Target: bacterial ribose-phosphate diphosphokinase.

Target sequence: MEGKVTVLSPDAGGVKRAERYARHLDASVAFIYKRRDPVAHNESAALSMAGKVKDRHVLIVDDMIDTAGTVCNAAEMVREFGAKSVRITATHGIFSEPSLDRIKNAPVEEVIVTNTLPVASDIAALDKVKVLSIAPILAETLSAIFMDSSVSEIFLGENA

Starting binder: MFLFEFLESLKGKSKEEVKKEFVKFLEEIDFENVEPEVIEFLKKKGYSDEKIRRILEEFYELLQ

Here is the predicted structure of the unmutated complex.
């Protein structure tokens, strides 16, 4: 993947998580936040973005994907701001309705989750959805705890 | 607990500390969903069926 990478949090509460991802990827950080208008009292105040996404490969990170509204809205915003590519990742994939239709229509190259929870077959069948297994990490951890393997082996051959 | 938080929590830890963090991480996952794949990876590491059974028995005792 050529070009600079930006890790984006879809809200201000997730910025520290985005920073951790960015550190591992040698990437920049961005996030979406609600801008408050001190004169107006409406809840329709515009979403704003901090950080650079134009001409970047953007990785949207969250802890879970449920109905996918937040992450798909973030993907649309990032694409409108000129991102070169957009991917979504989360640890847990819950995928409640209407996530299937939202993900199908989202302007993203990939949606990446793990198998910490069961992923419905209609979601997993989408070409843009990748389900990564945590089994290697679990196996290495079990080996480190209950066998003579060292804890350092948990980190050896993984791309998790 | 999220995956990156789990992995970072293991750095520099003793086996007992890793055990505690692992139990916390397992509260967020459906281990039975991934157990067959975990077993396959343990076989790939070279463990016999008997060693794997012992690991899982000790693991489930830890979770009770």
């Amino acid at each position: 993947m050529e070009g600079k990478v930006t890790v984006l949090s879809p809200d201000a509460g997730g910025v520290k998580r985005a920073e951790r991802y960015a550190r591992h990827l040698d990437a920049s950080v961005a996030f979406i936040y609600k801008r408050r208008d001190p004169v107006a009292h409406n809840e329709s105040a515009a979403l704003s973005m901090a950080g650079k996404v134009k001409d970047r490969h953007v990785l949207i990170v969250d802890d879970m994907i449920d109905t996918a509204g937040t992450v798909c809205n973030a993907a649309e915003m990032v694409r409108e701001f000129g991102a070169k590519s957009v991917r979504i990742t989360a640890t847990h994939g819950i995928f409640s309705e209407p996530s299937l239709d939202r993900i199908k229509n989202a302007p993203v190259e990939e949606v990446i989750v793990t198998n910490t929870l069961p992923v419905a077959s209609d979601i997993a069948a989408l070409d843009k959805v990748k389900v990564l297994s945590i089994a290697p990490i679990l196996a290495e951890t079990l080996s480190a705890i209950f066998m003579d393997s060292s804890v350092s082996e948990i980190f050896l051959g993984e791309n998790a | 607990m999220f995956l990156f938080e789990f992995l970072e929590s293991l750095k520099g830890k003793s086996k007992e500390e890793v055990k505690k963090e692992f139990v916390k991480f397992l509260e967020e996952i459906d281990f039975e969903n991934v157990e067959p794949e975990v077993i396959e990876f343990l076989k790939k590491k070279g463990y016999s069926d008997e060693k794997i059974r012992r690991i899982l028995e000790e693991f489930y005792e830890l979770l009770q």

Every structure and binding effect here is computed, so each is a plausible guess rather than a measurement.

## Trial 1

Edits to the binder: K19→R, F41→Y and E58→D. Predicted hold on the target: about the same. Y41 adds a hydrogen bond to target E140, while R19 and D58 keep their predecessors' charges and contacts, with target I145 and F146 respectively. The starting design remains the current lead.

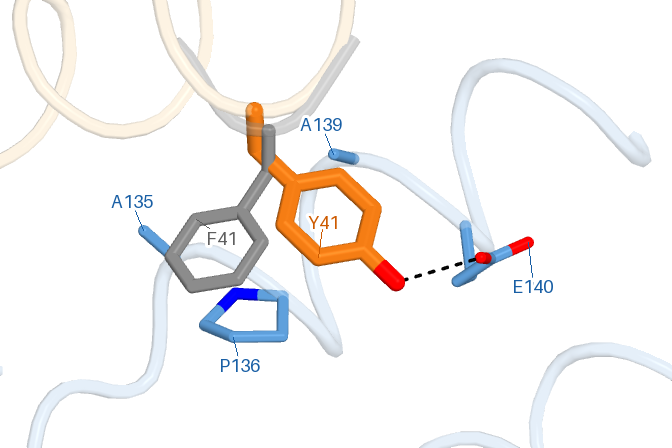
F41→Y beside target A135, P136, A139 and E140, with the old side chain gray, the new one orange and target residues blue. These views use one predicted model apiece and draw its polar contacts as dashes; some don't hold up in repeat predictions, and the text doesn't count them.

## Trial 2

The L7→I, V18→M form is predicted to grip more tightly. I7 keeps target I137 and also reaches F155. M18 stays against target I145 and trades V151 for A144. Nearby, binder L3, F6 and L10 gain contacts, suggesting a better hydrophobic fit, though neither edit can be credited alone. This becomes the current lead.

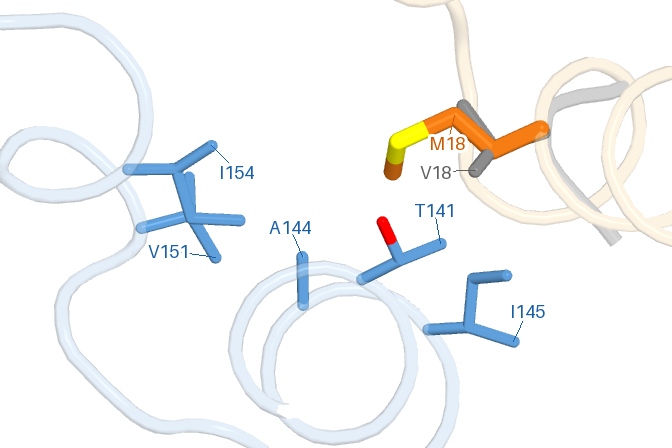
V18→M with target T141, A144, I145, V151 and I154.

## Trial 3

F4→L with V34→A: unfavorable in the model. L4 rests against target R20 and H24, where F4 only grazed H24. The smaller A34 loses target N115, and binder E5 loses its salt bridge to target R17. These losses may outweigh the gains, and both edits are dropped.

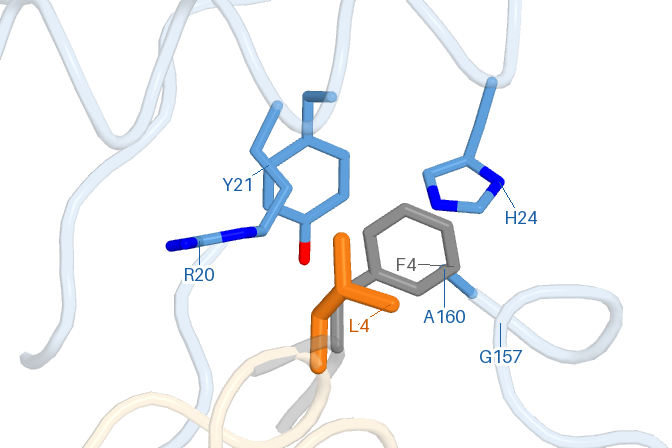
F4→L with target R20, Y21 and H24.

## Trial 4

Edits: E8→Q and E28→S. Predicted hold: looser. Q8 loses the hydrogen bond to target H24, whereas S28 still bonds to target H92, as E28 did. Both edits remove a negative charge, and their effects cannot be separated. The current lead stands.

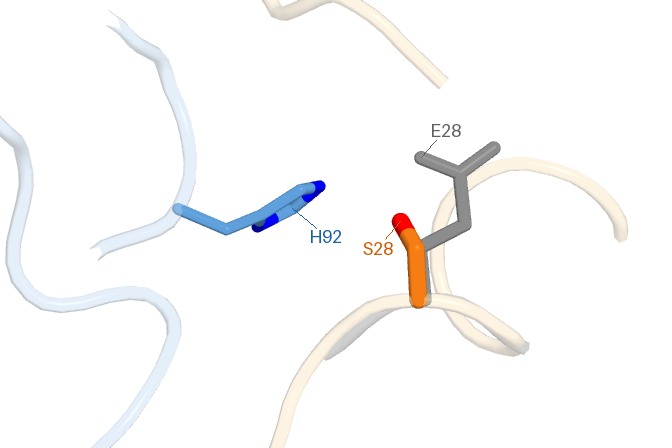
E28→S with target H92.

## Trial 5

The F22→L, E28→G, D30→N form is expected to grip less tightly. L22 keeps target T141 and I145 but misses L138 and L142, which the larger ring reached. G28 loses the hydrogen bond to target H92, and N30 the backbone pairing with target T116. Any of these could contribute, and no edit is kept.

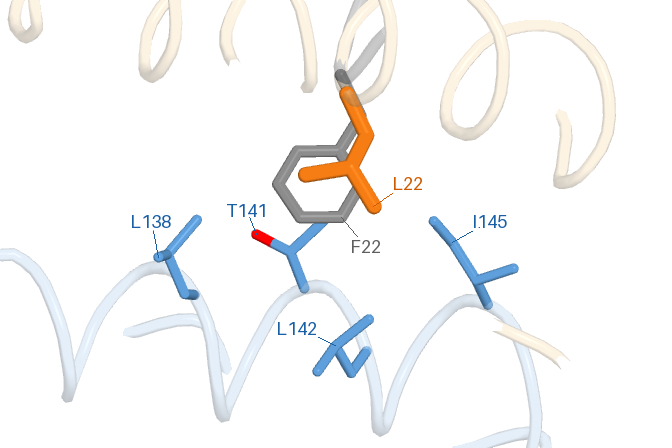
F22→L with target L138, T141, L142 and I145.

## Trial 6

F6→L with V38→D: strongly unfavorable in the model. The variant cannot be placed reliably, so its contacts are unknown. In the current lead, which stays, F6 touches target I137 and T141, and V38 sits against target A135, L138 and A139. Burying a charge on that nonpolar patch is a likely cost.

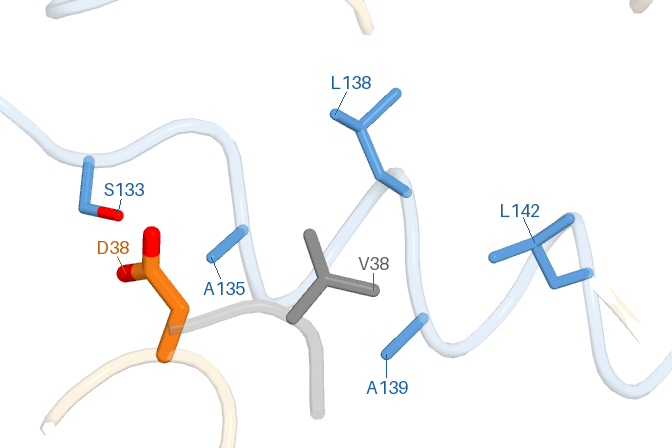
V38→D overlaid on the earlier pose, with target A135, L138 and A139.

## Trial 7

Edits: L10→I and F59→Y. Predicted hold: looser. I10 still touches target T141. Y59 keeps target L142 but loses F146, and binder K15 loses its hydrogen bond to the backbone of target M147. A hydroxyl may be unwelcome in the hydrophobic surroundings of position 59. Both edits are dropped.

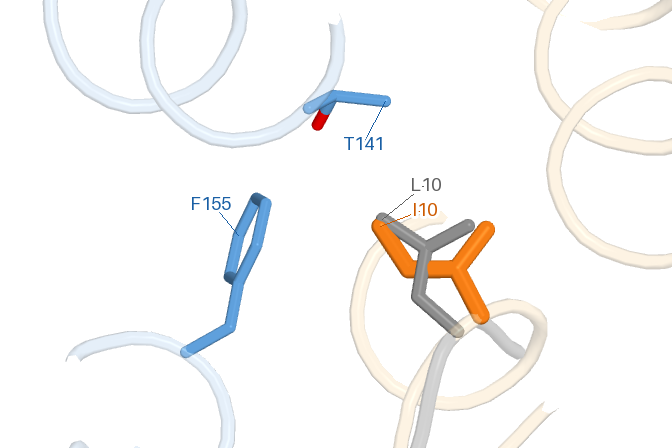
L10→I with target T141 and F155.

## Trial 8

The F2→D, E28→S, F41→E form is predicted to grip more tightly. D2, in the binder's opening loop, gives up the ring's contacts with target Y21, V61 and D62 but forms a salt bridge to R17. S28 touches target H92 without the former hydrogen bond, while the backbone of binder M1 gains one there. E41 keeps target A135 and P136 and adds A139. The new charge pair plausibly helps, though it is not isolated. All three edits enter the current lead.

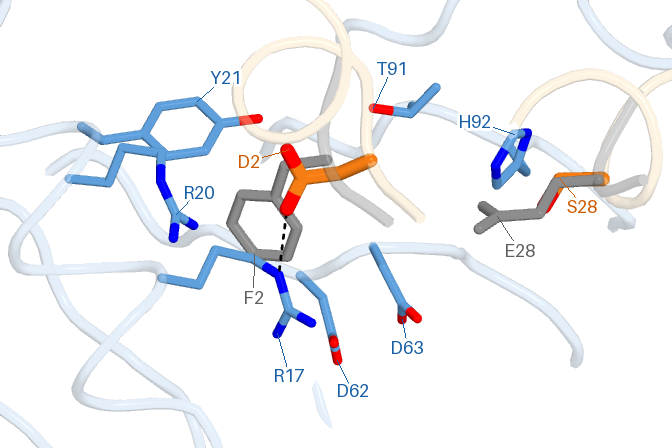
F2→D and E28→S with target R17, Y21, D62, D63 and H92.

## Trial 9

F31→Y with E58→K: no clear predicted effect. Y31 still meets target L138, and K58 still meets target F146. The tolerated charge reversal suggests that position 58 contributes mainly through its carbon chain. Neither edit is kept.

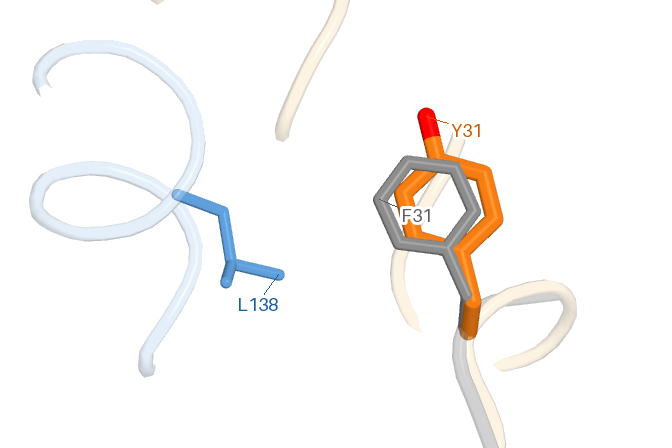
F31→Y with target L138.

## Trial 10

Edits: F4→Y, E5→M and F22→Y. Predicted hold: much looser. Both tyrosines keep the old contacts, and Y22 adds a hydrogen bond to the backbone of target L138. However, neutral M5 loses the salt bridge to target R20, and binder F6 leaves target I137 and T141. The lost charge or a crowded hydroxyl may matter, but the contacts do not clearly explain so large a drop. The current lead stands.

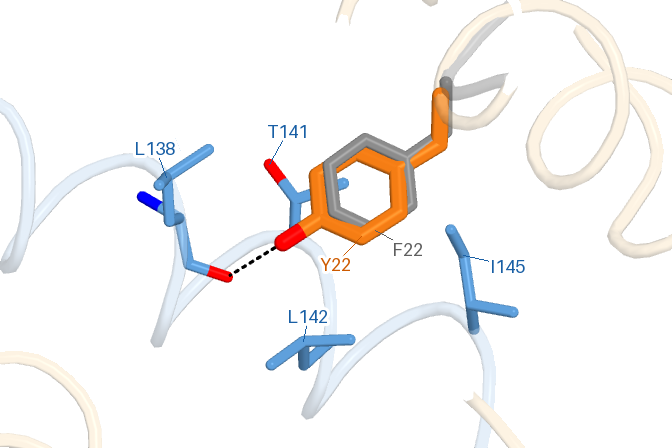
F22→Y with target L138, T141, L142 and I145.

## Trial 11

The K19→M, N33→Y, V38→E form is expected to grip far less tightly. No dependable binding arrangement emerges, and the edits are discarded. Previously, K19 touched target I145 and N33 hydrogen-bonded to the backbone of target N115. As in trial 6, an acid replaces V38, strengthening the suspicion that its nonpolar site rejects negative charge.

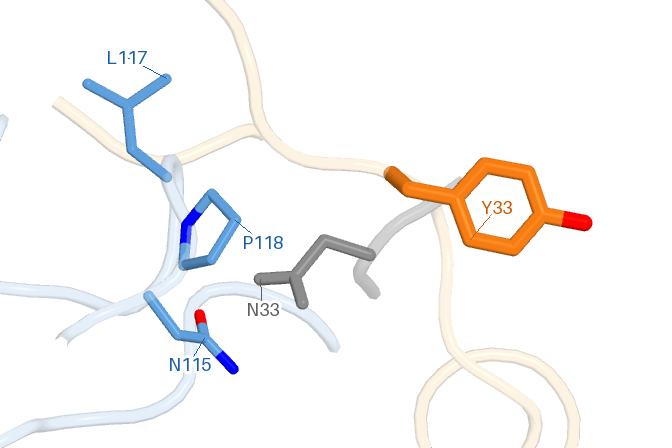
N33→Y overlaid on the earlier pose, with target N115, L117 and P118.

## Trial 12

F4→H with E8→L: essentially neutral in the model. H4 keeps target R20 and Y21 but loses H24. L8 forfeits salt bridges to target R20 and R23, so those pairs may add little, perhaps because water competes for them. The current lead is unchanged.

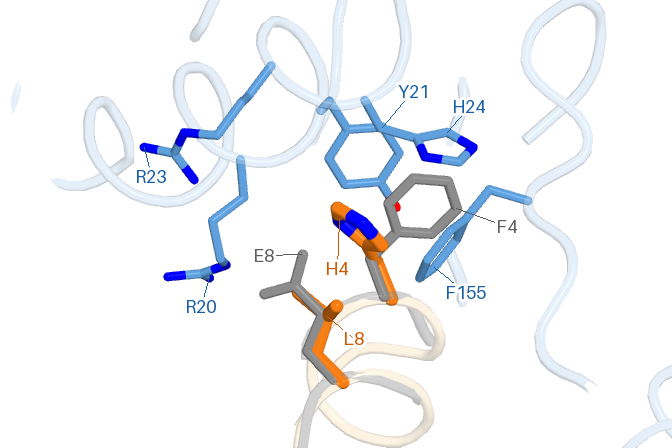
F4→H and E8→L with target R20, Y21, R23 and H24.

## Trial 13

Edits: F6→E, F22→H and E58→D. Predicted hold: much looser. The binder shifts, and although D58 keeps target F146, neither E6 nor H22 finds a lasting contact. The two phenylalanines covered target I137, L138, T141, L142 and I145, a mostly hydrophobic helix face that probably suits polar replacements poorly. No edit is kept.

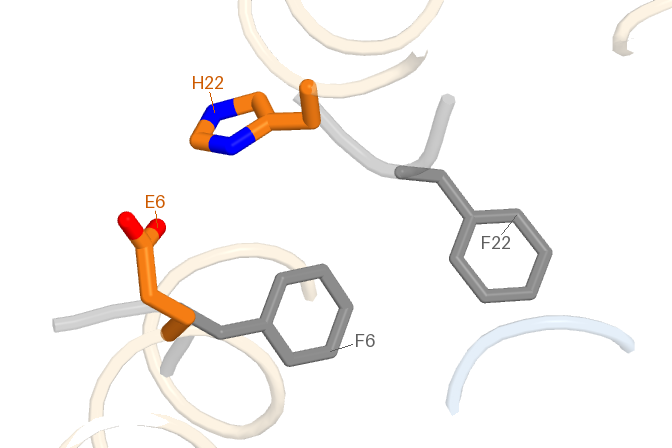
F22→H and F6→E, with the old binder overlaid on the new pose.

## Trial 14

The L10→I, E41→L form is predicted to grip about as tightly. I10 loses target F155 and only brushes T141. L41 meets target A135, P136 and A139 just as E41 did, suggesting that charge is optional there. The current lead stays.

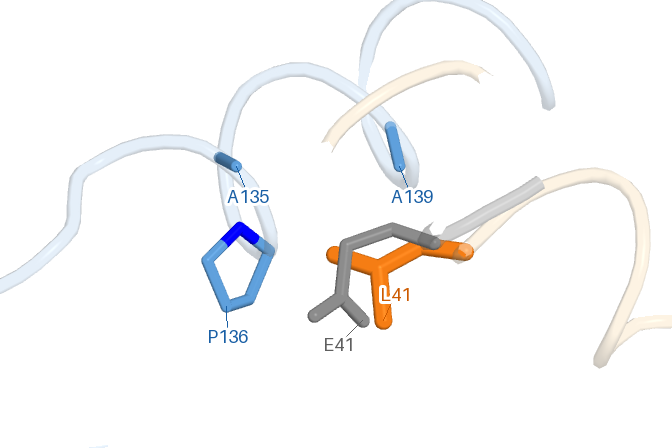
E41→L with target A135, P136 and A139.

## Trial 15

M18→R with F25→M: unfavorable in the model. R18 keeps target I145 but loses A144. M25 loses target L138 and only skims I134, both of which the ring covered. Reduced hydrophobic coverage is a plausible cause, and both edits are dropped.

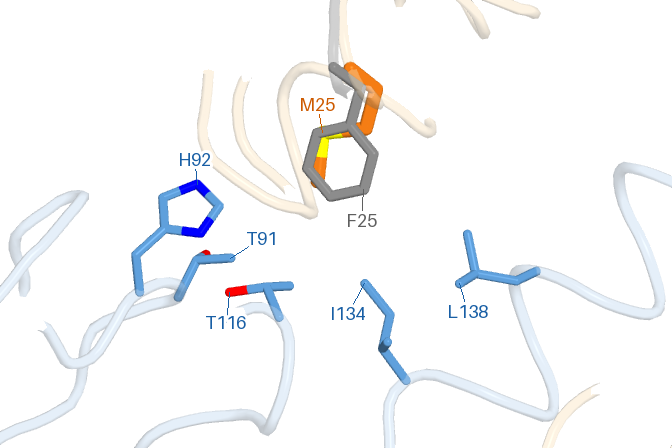
F25→M with target T91, H92, I134 and L138.

## Trial 16

Edits: K15→R and E37→K. Predicted hold: about the same. R15 preserves the salt bridge to target D148 but loses the bond to the M147 backbone. K37 gives up hydrogen bonds to target N115 and S133, which therefore seem dispensable. The current lead stands.

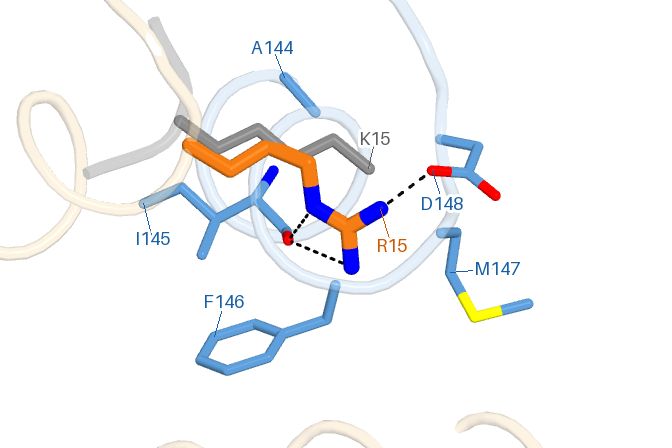
K15→R with target I145, M147 and D148.

## Trial 17

The F4→L, F59→L form is predicted to grip more tightly. L4 keeps target R20, Y21 and H24. L59 keeps target L142 and releases F146, which binder L62 now touches, a replacement not seen with Y59. That rearrangement may help, but neither edit is isolated, and F4→L also appeared in the unfavorable trial 3. Both enter the current lead.

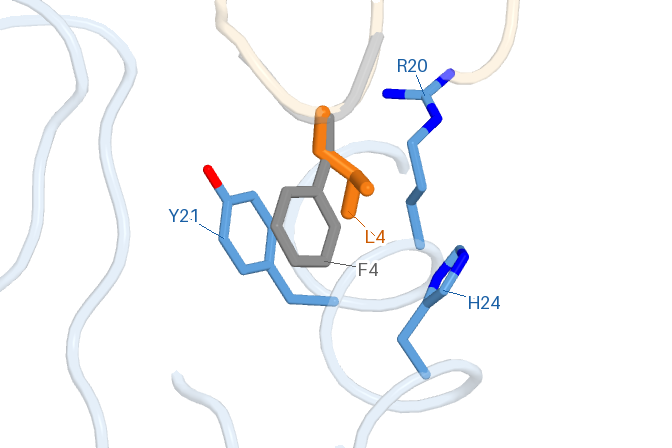
F4→L with target R20, Y21 and H24.

## Final design

The best design comes from trial 17 and carries F2→D, F4→L, L7→I, V18→M, E28→S, F41→E and F59→L. It is predicted to bind far better than the start, with a confidently modelled interface.

Final binder: MDLLEFIESLKGKSKEEMKKEFVKFLESIDFENVEPEVIEELKKKGYSDEKIRRILEELYELLQ

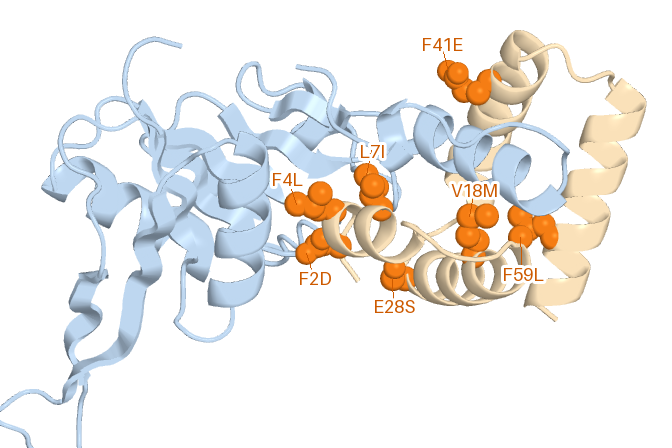
The final complex, with the target pale blue, the binder pale orange and side chains that differ from the start as orange spheres.

## What the predictions favor

The predictions favor hydrophobic coverage of the target helix from I134 to F146. On the binder, that means phenylalanine at 6, 22 and 25, a compact nonpolar V38, and aliphatic side chains such as L3, I7, M18, I55 and L59 around them. Because edits came in groups, these individual preferences are inferences.

Around that core, the favored design pairs binder D2 with target R17, binder K15 with target D148 and binder K45 with target E140. Binder M1, L3 and D30 add backbone hydrogen bonds to target H92, T91 and T116, respectively. Binder positions 37, 41 and 58 appear tolerant of changes in charge.

The main things to avoid are an acid at binder position 38 and more polar replacements for F22, since every large predicted loss includes one or the other. Replacing F6 or F25 also looks risky, and an extra hydrogen bond is no assurance of a tighter predicted hold.